Q: What surface of the target does this nanobody cover?

A: It lies across strands and adjoining loops of a cadherin domain from human protocadherin gamma-C4, a surface mixing nonpolar and charged side chains.

Q: Here are the sequences, each numbered sequentially rather than by an antibody scheme.

Target: QIRYPVPEESQEGTFVGNVAQDFLLDTDSLSARRLQVAGEVNQRHFRVDLDSGALLIKNPIDREALCGLSASCIVPLEFVTEGPLEMYRAEVEIVDVNDHAPRF

Starting binder: DVQLVESGGGLVQPGGSLRLSCAASGFTSDIYAMGWFRQAPGKEREFIGSIFVDGGNTFYAVSEKGRFTISRDNSKNTLYLQMNSLRPEDTAVYYCAALLRSSISGLFDYWGQGTLVTVSS

Backbone model:
């Protein structure tokens, strides 16, 4: 199962990964089939570029708001295409930026 | 095997509301997603929306205008479709479908028999 690591608070436009490449989708058909992320929360934070298949940050993610103080923040990330209807499953891991404490 | 049984269809006046249910039985632990479709007379089957079991994420067809809401009761393996502000063009047979975790195609594997919704004065 594919998992996309994403630092919390990543800015709009940050590249996460290429969904078309990872699921072997024809990039020429993405717009016609309306490849989209499922779920209102995920649609708020992610979007798919229909020219390239790139998964991009739409709104920064607050890890604490989504997962609290849990050591692990992994949530389902599903994609759907229409005509015909097909569903693809992945996960996103929201990485705490404080996990990258400065090295001295 | 998974078996799906829709219920709640019937005759309703325009502007009315109706709640459809779909009871899933059999190997329900293998269900990854459930969805609603409909087919009006003489038309192709139309996707309405779906819900993913593990996170509860929903997805609605692009053509859906927000009058329909999908929900699921995990404890009863029951899928619901709440339909509001019904119009005569919503008249159709409504089908419940399930996608299994074991499916490699991403296509819905199991279908119910359908429940008829008629919207008319």
């Amino acid at each position: 199962q594919i998992r996309y690591p994403v630092p919390e608070e990543s800015q709009e436009g940050t590249f996460v990964g290429n969904v078309a490449q990872d699921f072997l989708l024809d990039t020429d058909s993405l717009s016609a089939r309306r490849l989209q992320v499922a779920g209102e929360v995920n649609q708020r934070h992610f979007r798919v570029d229909l020219d390239s298949g790139a998964l991009l940050i739409k709104n920064p993610i607050d890890r604490e708001a989504l997962c609290g103080l849990s050591a692990s923040c992994i949530v389902p990330l599903e994609f759907v295409t229409e005509g015909p209807l097909e569903m693809y499953r992945a996960e996103v891991e929201i990485v705490d930026v404080n996990d990258h404490a400065p090295r001295f | 095997d998974v078996q799906l049984v829709e219920s709640g269809g019937g005759l309703v006046q325009p502007g009315g509301s109706l709640r459809l249910s779909c009871a899933a039985s059999g190997f329900t632990s293998d269900i990854y997603a459930m969805g609603w479709f409909r087919q009006a007379p003489g038309k192709e089957r139309e996707f309405i929306g779906s819900i993913f079991v593990d996170g509860g994420n929903t997805f609605y067809a692009v053509s859906e205008k927000g009058r329909f809401t999908i929900s699921r009761d995990n404890s009863k393996n029951t899928l619901y479709l709440q339909m509001n502000s019904l119009r005569p063009e919503d008249t159709a047979v409504y089908y419940c479908a399930a996608l299994l975790r074991s499916s490699i195609s991403g296509l819905f594997d199991y279908w119910g028999q359908g429940t008829l919704v008629t919207v008319s004065s």

How are variants judged?

A: Each is compared with the parent, the best design so far. All structures and mutation effects are inferred from computer predictions, not measured.

Q: Binder Asn57 touches target Ala38 and Gly39 and hydrogen-bonds to Glu78, while binder Leu100 grazes target Arg89. How would affinity compare with N57L+L100Q?

A: It is predicted to be far lower. No reliable binding arrangement emerges, so contacts cannot explain the drop or single out either mutation.

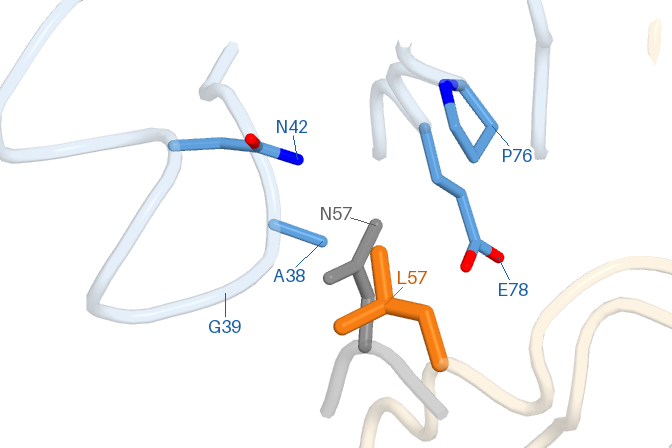
N57L near target Ala38, Gly39 and Glu78, with the old side chain gray, the new one orange and target residues blue. Each close-up shows one of several predicted models, with close polar atoms joined by dashes; the text counts only contacts that most of the models share.

Q: Binder Ile104 has no stable contact, and Leu107 brushes target Leu85 and Glu86. Does I104P+L107F bind more tightly or more loosely?

A: More tightly, by prediction, and it becomes the parent. Phe107 rests against target Pro84, Leu85 and Glu86, while Pro104 makes no lasting contact. The ring may cover more surface, or proline may stiffen CDR3.

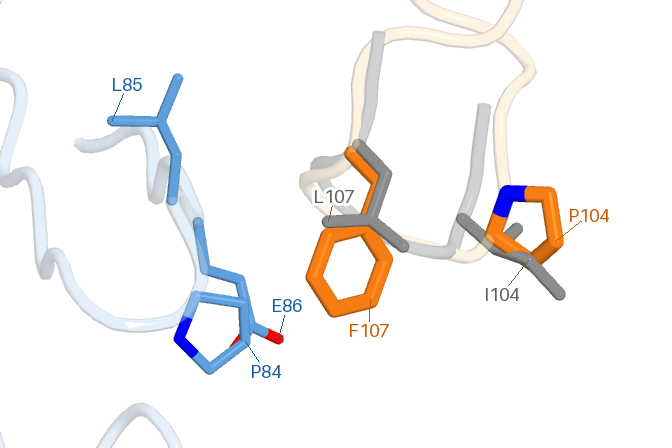
I104P+L107F with target Pro84, Leu85 and Glu86.

Q: Binder Phe59, in CDR2, lies against target Gln36, Ala38 and Val80. What does F59W do?

A: It severely impairs predicted binding. Trp59 keeps target Ala38 and Val80 but loses Gln36, suggesting that the larger ring fits awkwardly.

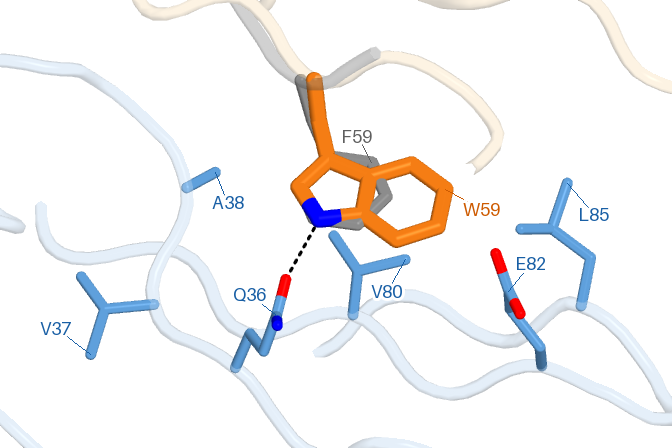
F59W near target Gln36, Ala38 and Val80.

Q: Binder Asn57 hydrogen-bonds to target Glu78, and binder Phe107 covers target Pro84 through Glu86. Does N57T+F107K damage the interface?

A: Yes, predicted binding suffers greatly. Thr57 touches only target Ala38, Lys107 touches only target Glu86, and binder Thr58 loses its backbone bond to target Gly39. Losses at either site could be responsible.

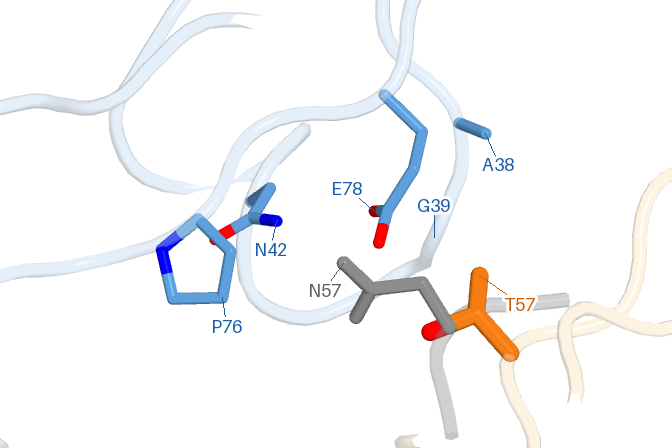
N57T near target Ala38, Gly39 and Glu78.

Q: Binder Gly55, in CDR2, just reaches target Pro76. Does G55S weaken or strengthen the association?

A: It strengthens the modelled association and is carried forward. Ser55 sits against target Pro76 and hydrogen-bonds to Glu78, while binder Val62 gains a backbone bond to target Glu82. The small hydroxyl probably gives the Glu78 carboxylate another partner without crowding it.

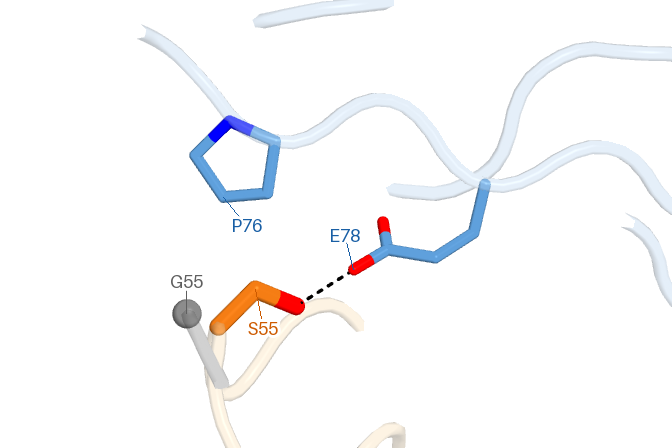
G55S beside target Pro76 and Glu78.

Q: Binder Leu99, in CDR3, now only skims target Met87. How would affinity compare with L99K?

A: Predicted affinity is roughly unchanged, so the parent stays. Lysine makes the same marginal contact, probably too slight for its chemistry to matter.

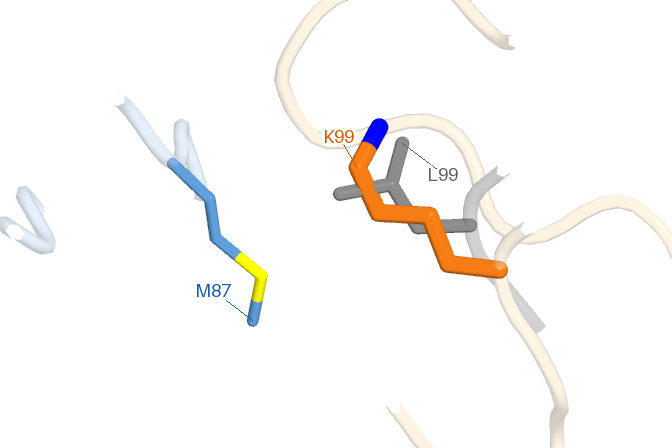
L99K beside target Met87.

Q: In this parent, binder Phe59 contacts target Gln36 and Val80. Does F59W tighten or loosen binding here?

A: It is expected to loosen it. Trp59 reaches target Gln36, Ala38 and Val80, but binder Ser55 leaves target Pro76, and binder Val62 loses its bond to target Glu82. The added bulk may displace its neighbours.

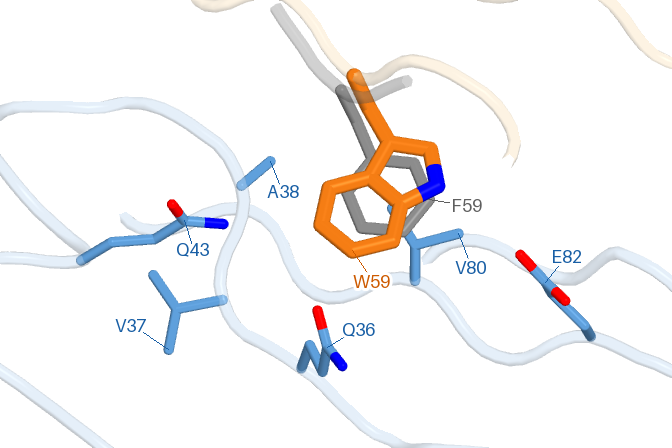
F59W among target Gln36, Ala38, Val80 and Glu82.

Q: Binder Ser105, in CDR3, lightly touches target Glu86. Explain what S105T does.

A: It leaves computed binding about the same and is not kept. Threonine touches just as lightly, so its extra methyl apparently finds little to cover.

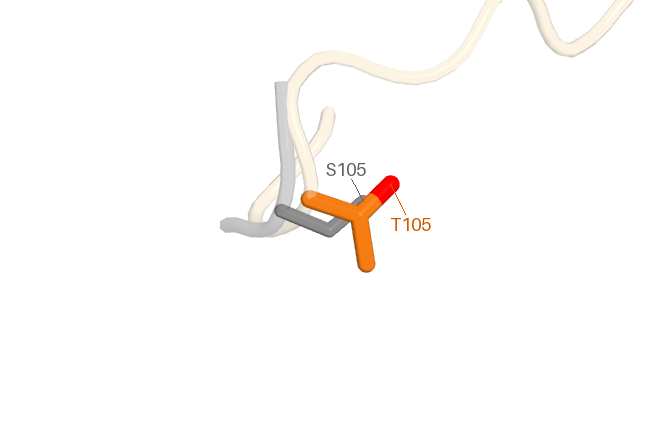
S105T, with no target residue close enough to be drawn.

Q: Binder Arg101 sits near another positive charge, target Arg89. Does R101Q harm the interface?

A: No, predicted binding holds, and the parent stays. Gln101 grazes target Arg89. Removing the like charge brings no clear gain, so any repulsion seems minor.

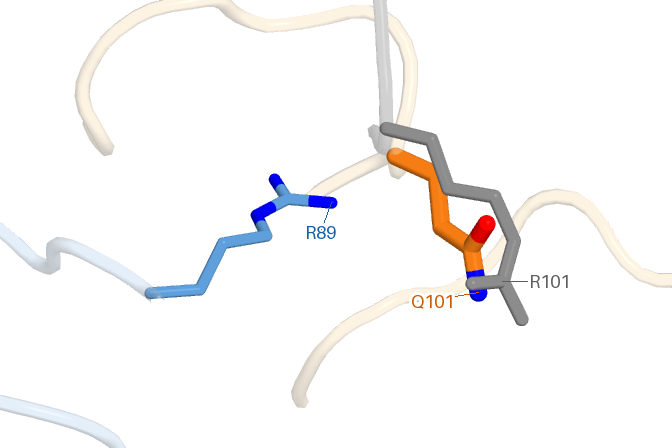
R101Q beside target Arg89.

Q: Binder Asn57 contacts target Ala38, Gly39 and Glu78, while binder Gly106 brushes target Leu85 through Met87. Does N57S+G106N weaken or strengthen the association?

A: Neither, by prediction, and the pair is set aside. Ser57 keeps only target Ala38, losing the Glu78 bond. Asn106 lies against target Glu86 and Tyr88 and bonds backbone to backbone with Met87. A gain in CDR3 may offset a loss in CDR2.

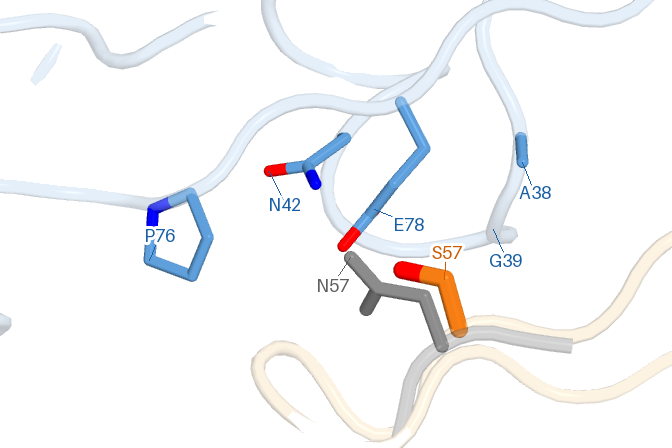
N57S near target Ala38, Gly39 and Glu78.

Q: Imagine changing only that loosely contacting glycine, with G106T. How would affinity compare?

A: Predicted affinity is higher, making this the parent. Thr106 meets target Glu86 and Tyr88 and pairs its backbone with Met87. Binder Ser103 and Ser105 gain backbone hydrogen bonds to target Arg89. Threonine favors extended backbones, which may help align CDR3 with the target strand.

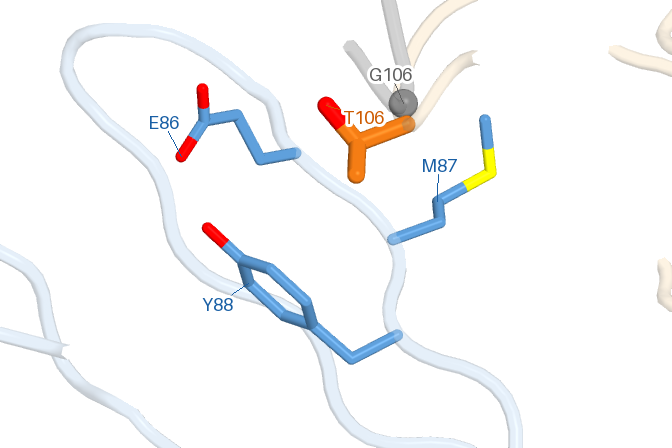
G106T beside target Glu86, Met87 and Tyr88.

Q: Binder Arg101 now has a backbone hydrogen bond to target Arg89. Does R101D bind more tightly or more loosely?

A: It is modelled to bind about as well, so arginine stays. Asp101 keeps that bond, which suggests that the backbone matters more here than charge.

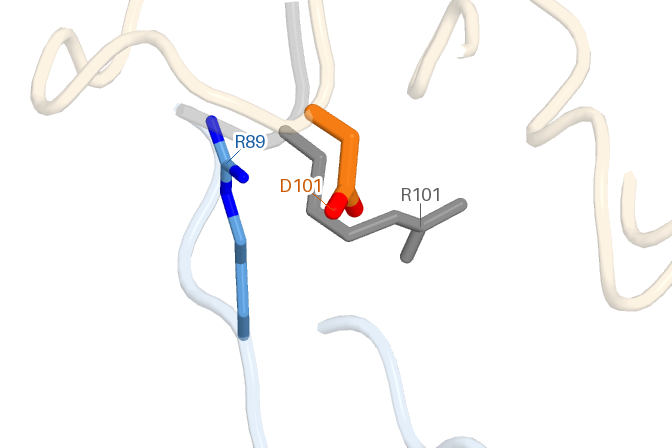
R101D beside target Arg89.

Q: Binder Phe52, in CDR2, covers target Ala38, Glu78, Val80 and Met87. What does F52N do?

A: It greatly impairs predicted binding. Asn52 and binder Tyr32 hydrogen-bond to target Glu78, but binder Ser55 and Asn57 lose their bonds to it, and the ring's packing disappears. A small amide probably cannot replace an aromatic ring on this largely nonpolar patch.

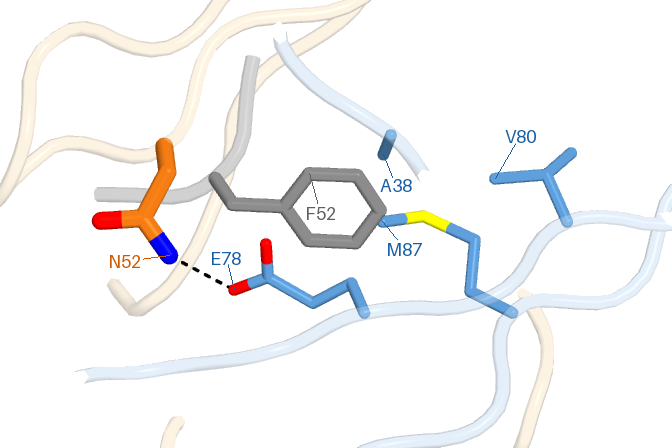
F52N among target Ala38, Glu78, Val80 and Met87.

Q: Binder Ser103 bonds to target Arg89, and binder Thr106 engages target Glu86 through Tyr88. Does S103Y+T106I damage the interface?

A: Yes, computed binding suffers badly. Tyr103 leans on target Tyr88, and Ile106 keeps only target Glu86. The backbone bond to target Met87 goes, as do several to Arg89. Either bulkier residue might push CDR3 out of alignment.

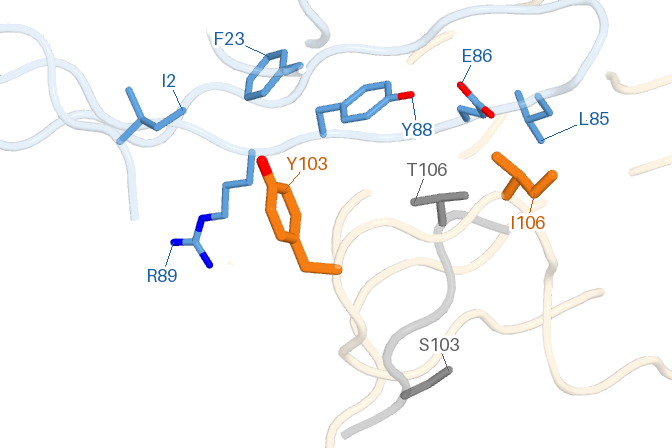
S103Y+T106I near target Glu86, Tyr88 and Arg89, with the old binder laid onto the new pose.

Q: Binder Leu100 and Ser103 both make backbone bonds to target Arg89. Does L100K+S103Y weaken or strengthen the association?

A: It weakens the predicted association. Lys100 has no stable contact, and Tyr103 only grazes target Arg89. Binder Ser105 and Thr106 also lose their backbone bonds. Both variants containing Tyr103 disturb this loop, but neither isolates its effect.

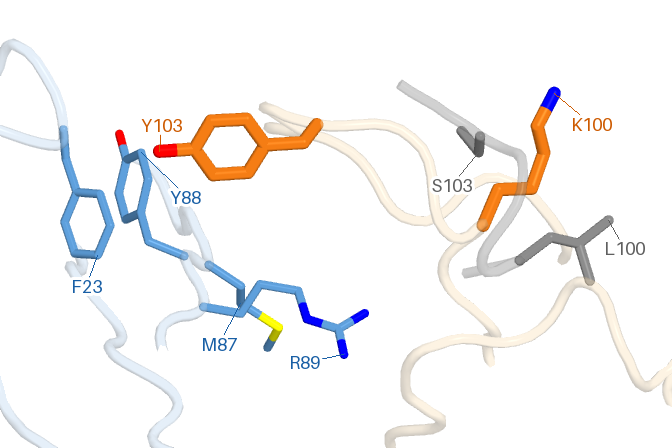
L100K+S103Y near target Met87, Tyr88 and Arg89, with the old binder laid onto the new pose.

Q: Binder Ser105 and Thr106 make backbone bonds to target Arg89 and Met87, respectively. How would affinity compare with S105I+T106V?

A: It is expected to be lower. Val106 touches target Glu86 and Met87, Ile105 has no lasting partner, and both bonds disappear. Valine resembles threonine in shape and backbone preference, so the hydroxyl may matter too, although Ile105 could equally be the cause.

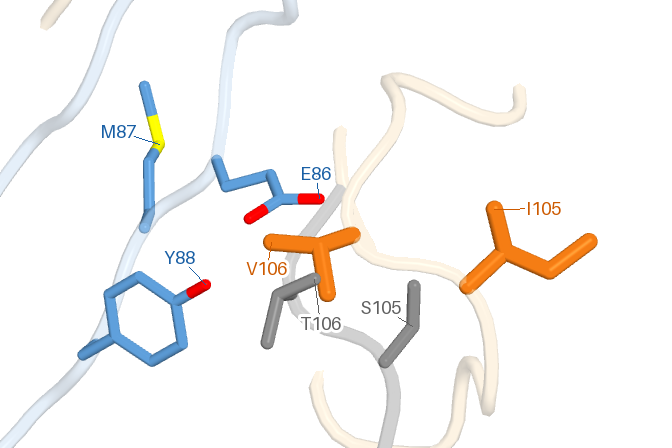
S105I+T106V near target Glu86, Met87 and Tyr88.

Q: Binder Phe59 now rests on target Gln36, Val80 and Glu82. Does F59W make this parent bind more tightly or more loosely?

A: More loosely, by prediction. Trp59 trades target Glu82 for Ala38, and binder Ser103 and Ser105 lose their bonds to target Arg89. Again, the larger ring seems to alter how the binder sits.

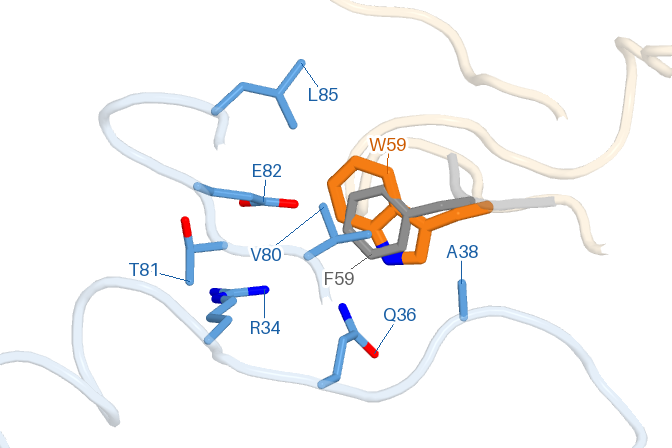
F59W among target Gln36, Ala38, Val80 and Glu82.

Q: Which design comes out best?

A: The one carrying G55S+I104P+G106T+L107F. It is predicted to bind far better than the start, with a confidently modelled interface.

Its sequence is: DVQLVESGGGLVQPGGSLRLSCAASGFTSDIYAMGWFRQAPGKEREFIGSIFVDSGNTFYAVSEKGRFTISRDNSKNTLYLQMNSLRPEDTAVYYCAALLRSSPSTFFDYWGQGTLVTVSS

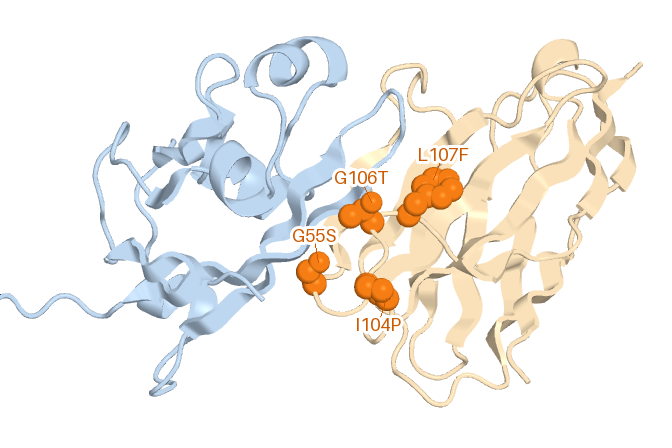
The whole final complex, with the target pale blue, the binder pale orange and side chains that differ from the start as orange spheres.

Q: What does this target want from a binder?

A: In CDR2, the predictions favor phenylalanine at 52, over target Ala38, Val80 and Met87, and at 59, beside target Gln36 and Val80. They also favor small hydrogen-bond donors, binder Ser55 and probably Asn57, around target Glu78.

In CDR3, they favor a backbone that bonds to target Met87 and Arg89, supported by compact, polar Thr106. Binder Phe107, Phe108 and framework Phe47 cover target Leu85, though the benefit of Phe107 is seen only together with Pro104. Binder positions 99, 101 and 105 tolerate the single mutations tried, without gain.

They argue against tryptophan at binder position 59 and a small polar residue at 52. Less certainly, because those mutations come in pairs, they disfavor leucine or threonine at 57, tyrosine at 103, isoleucine or valine at 106, and lysine at 107.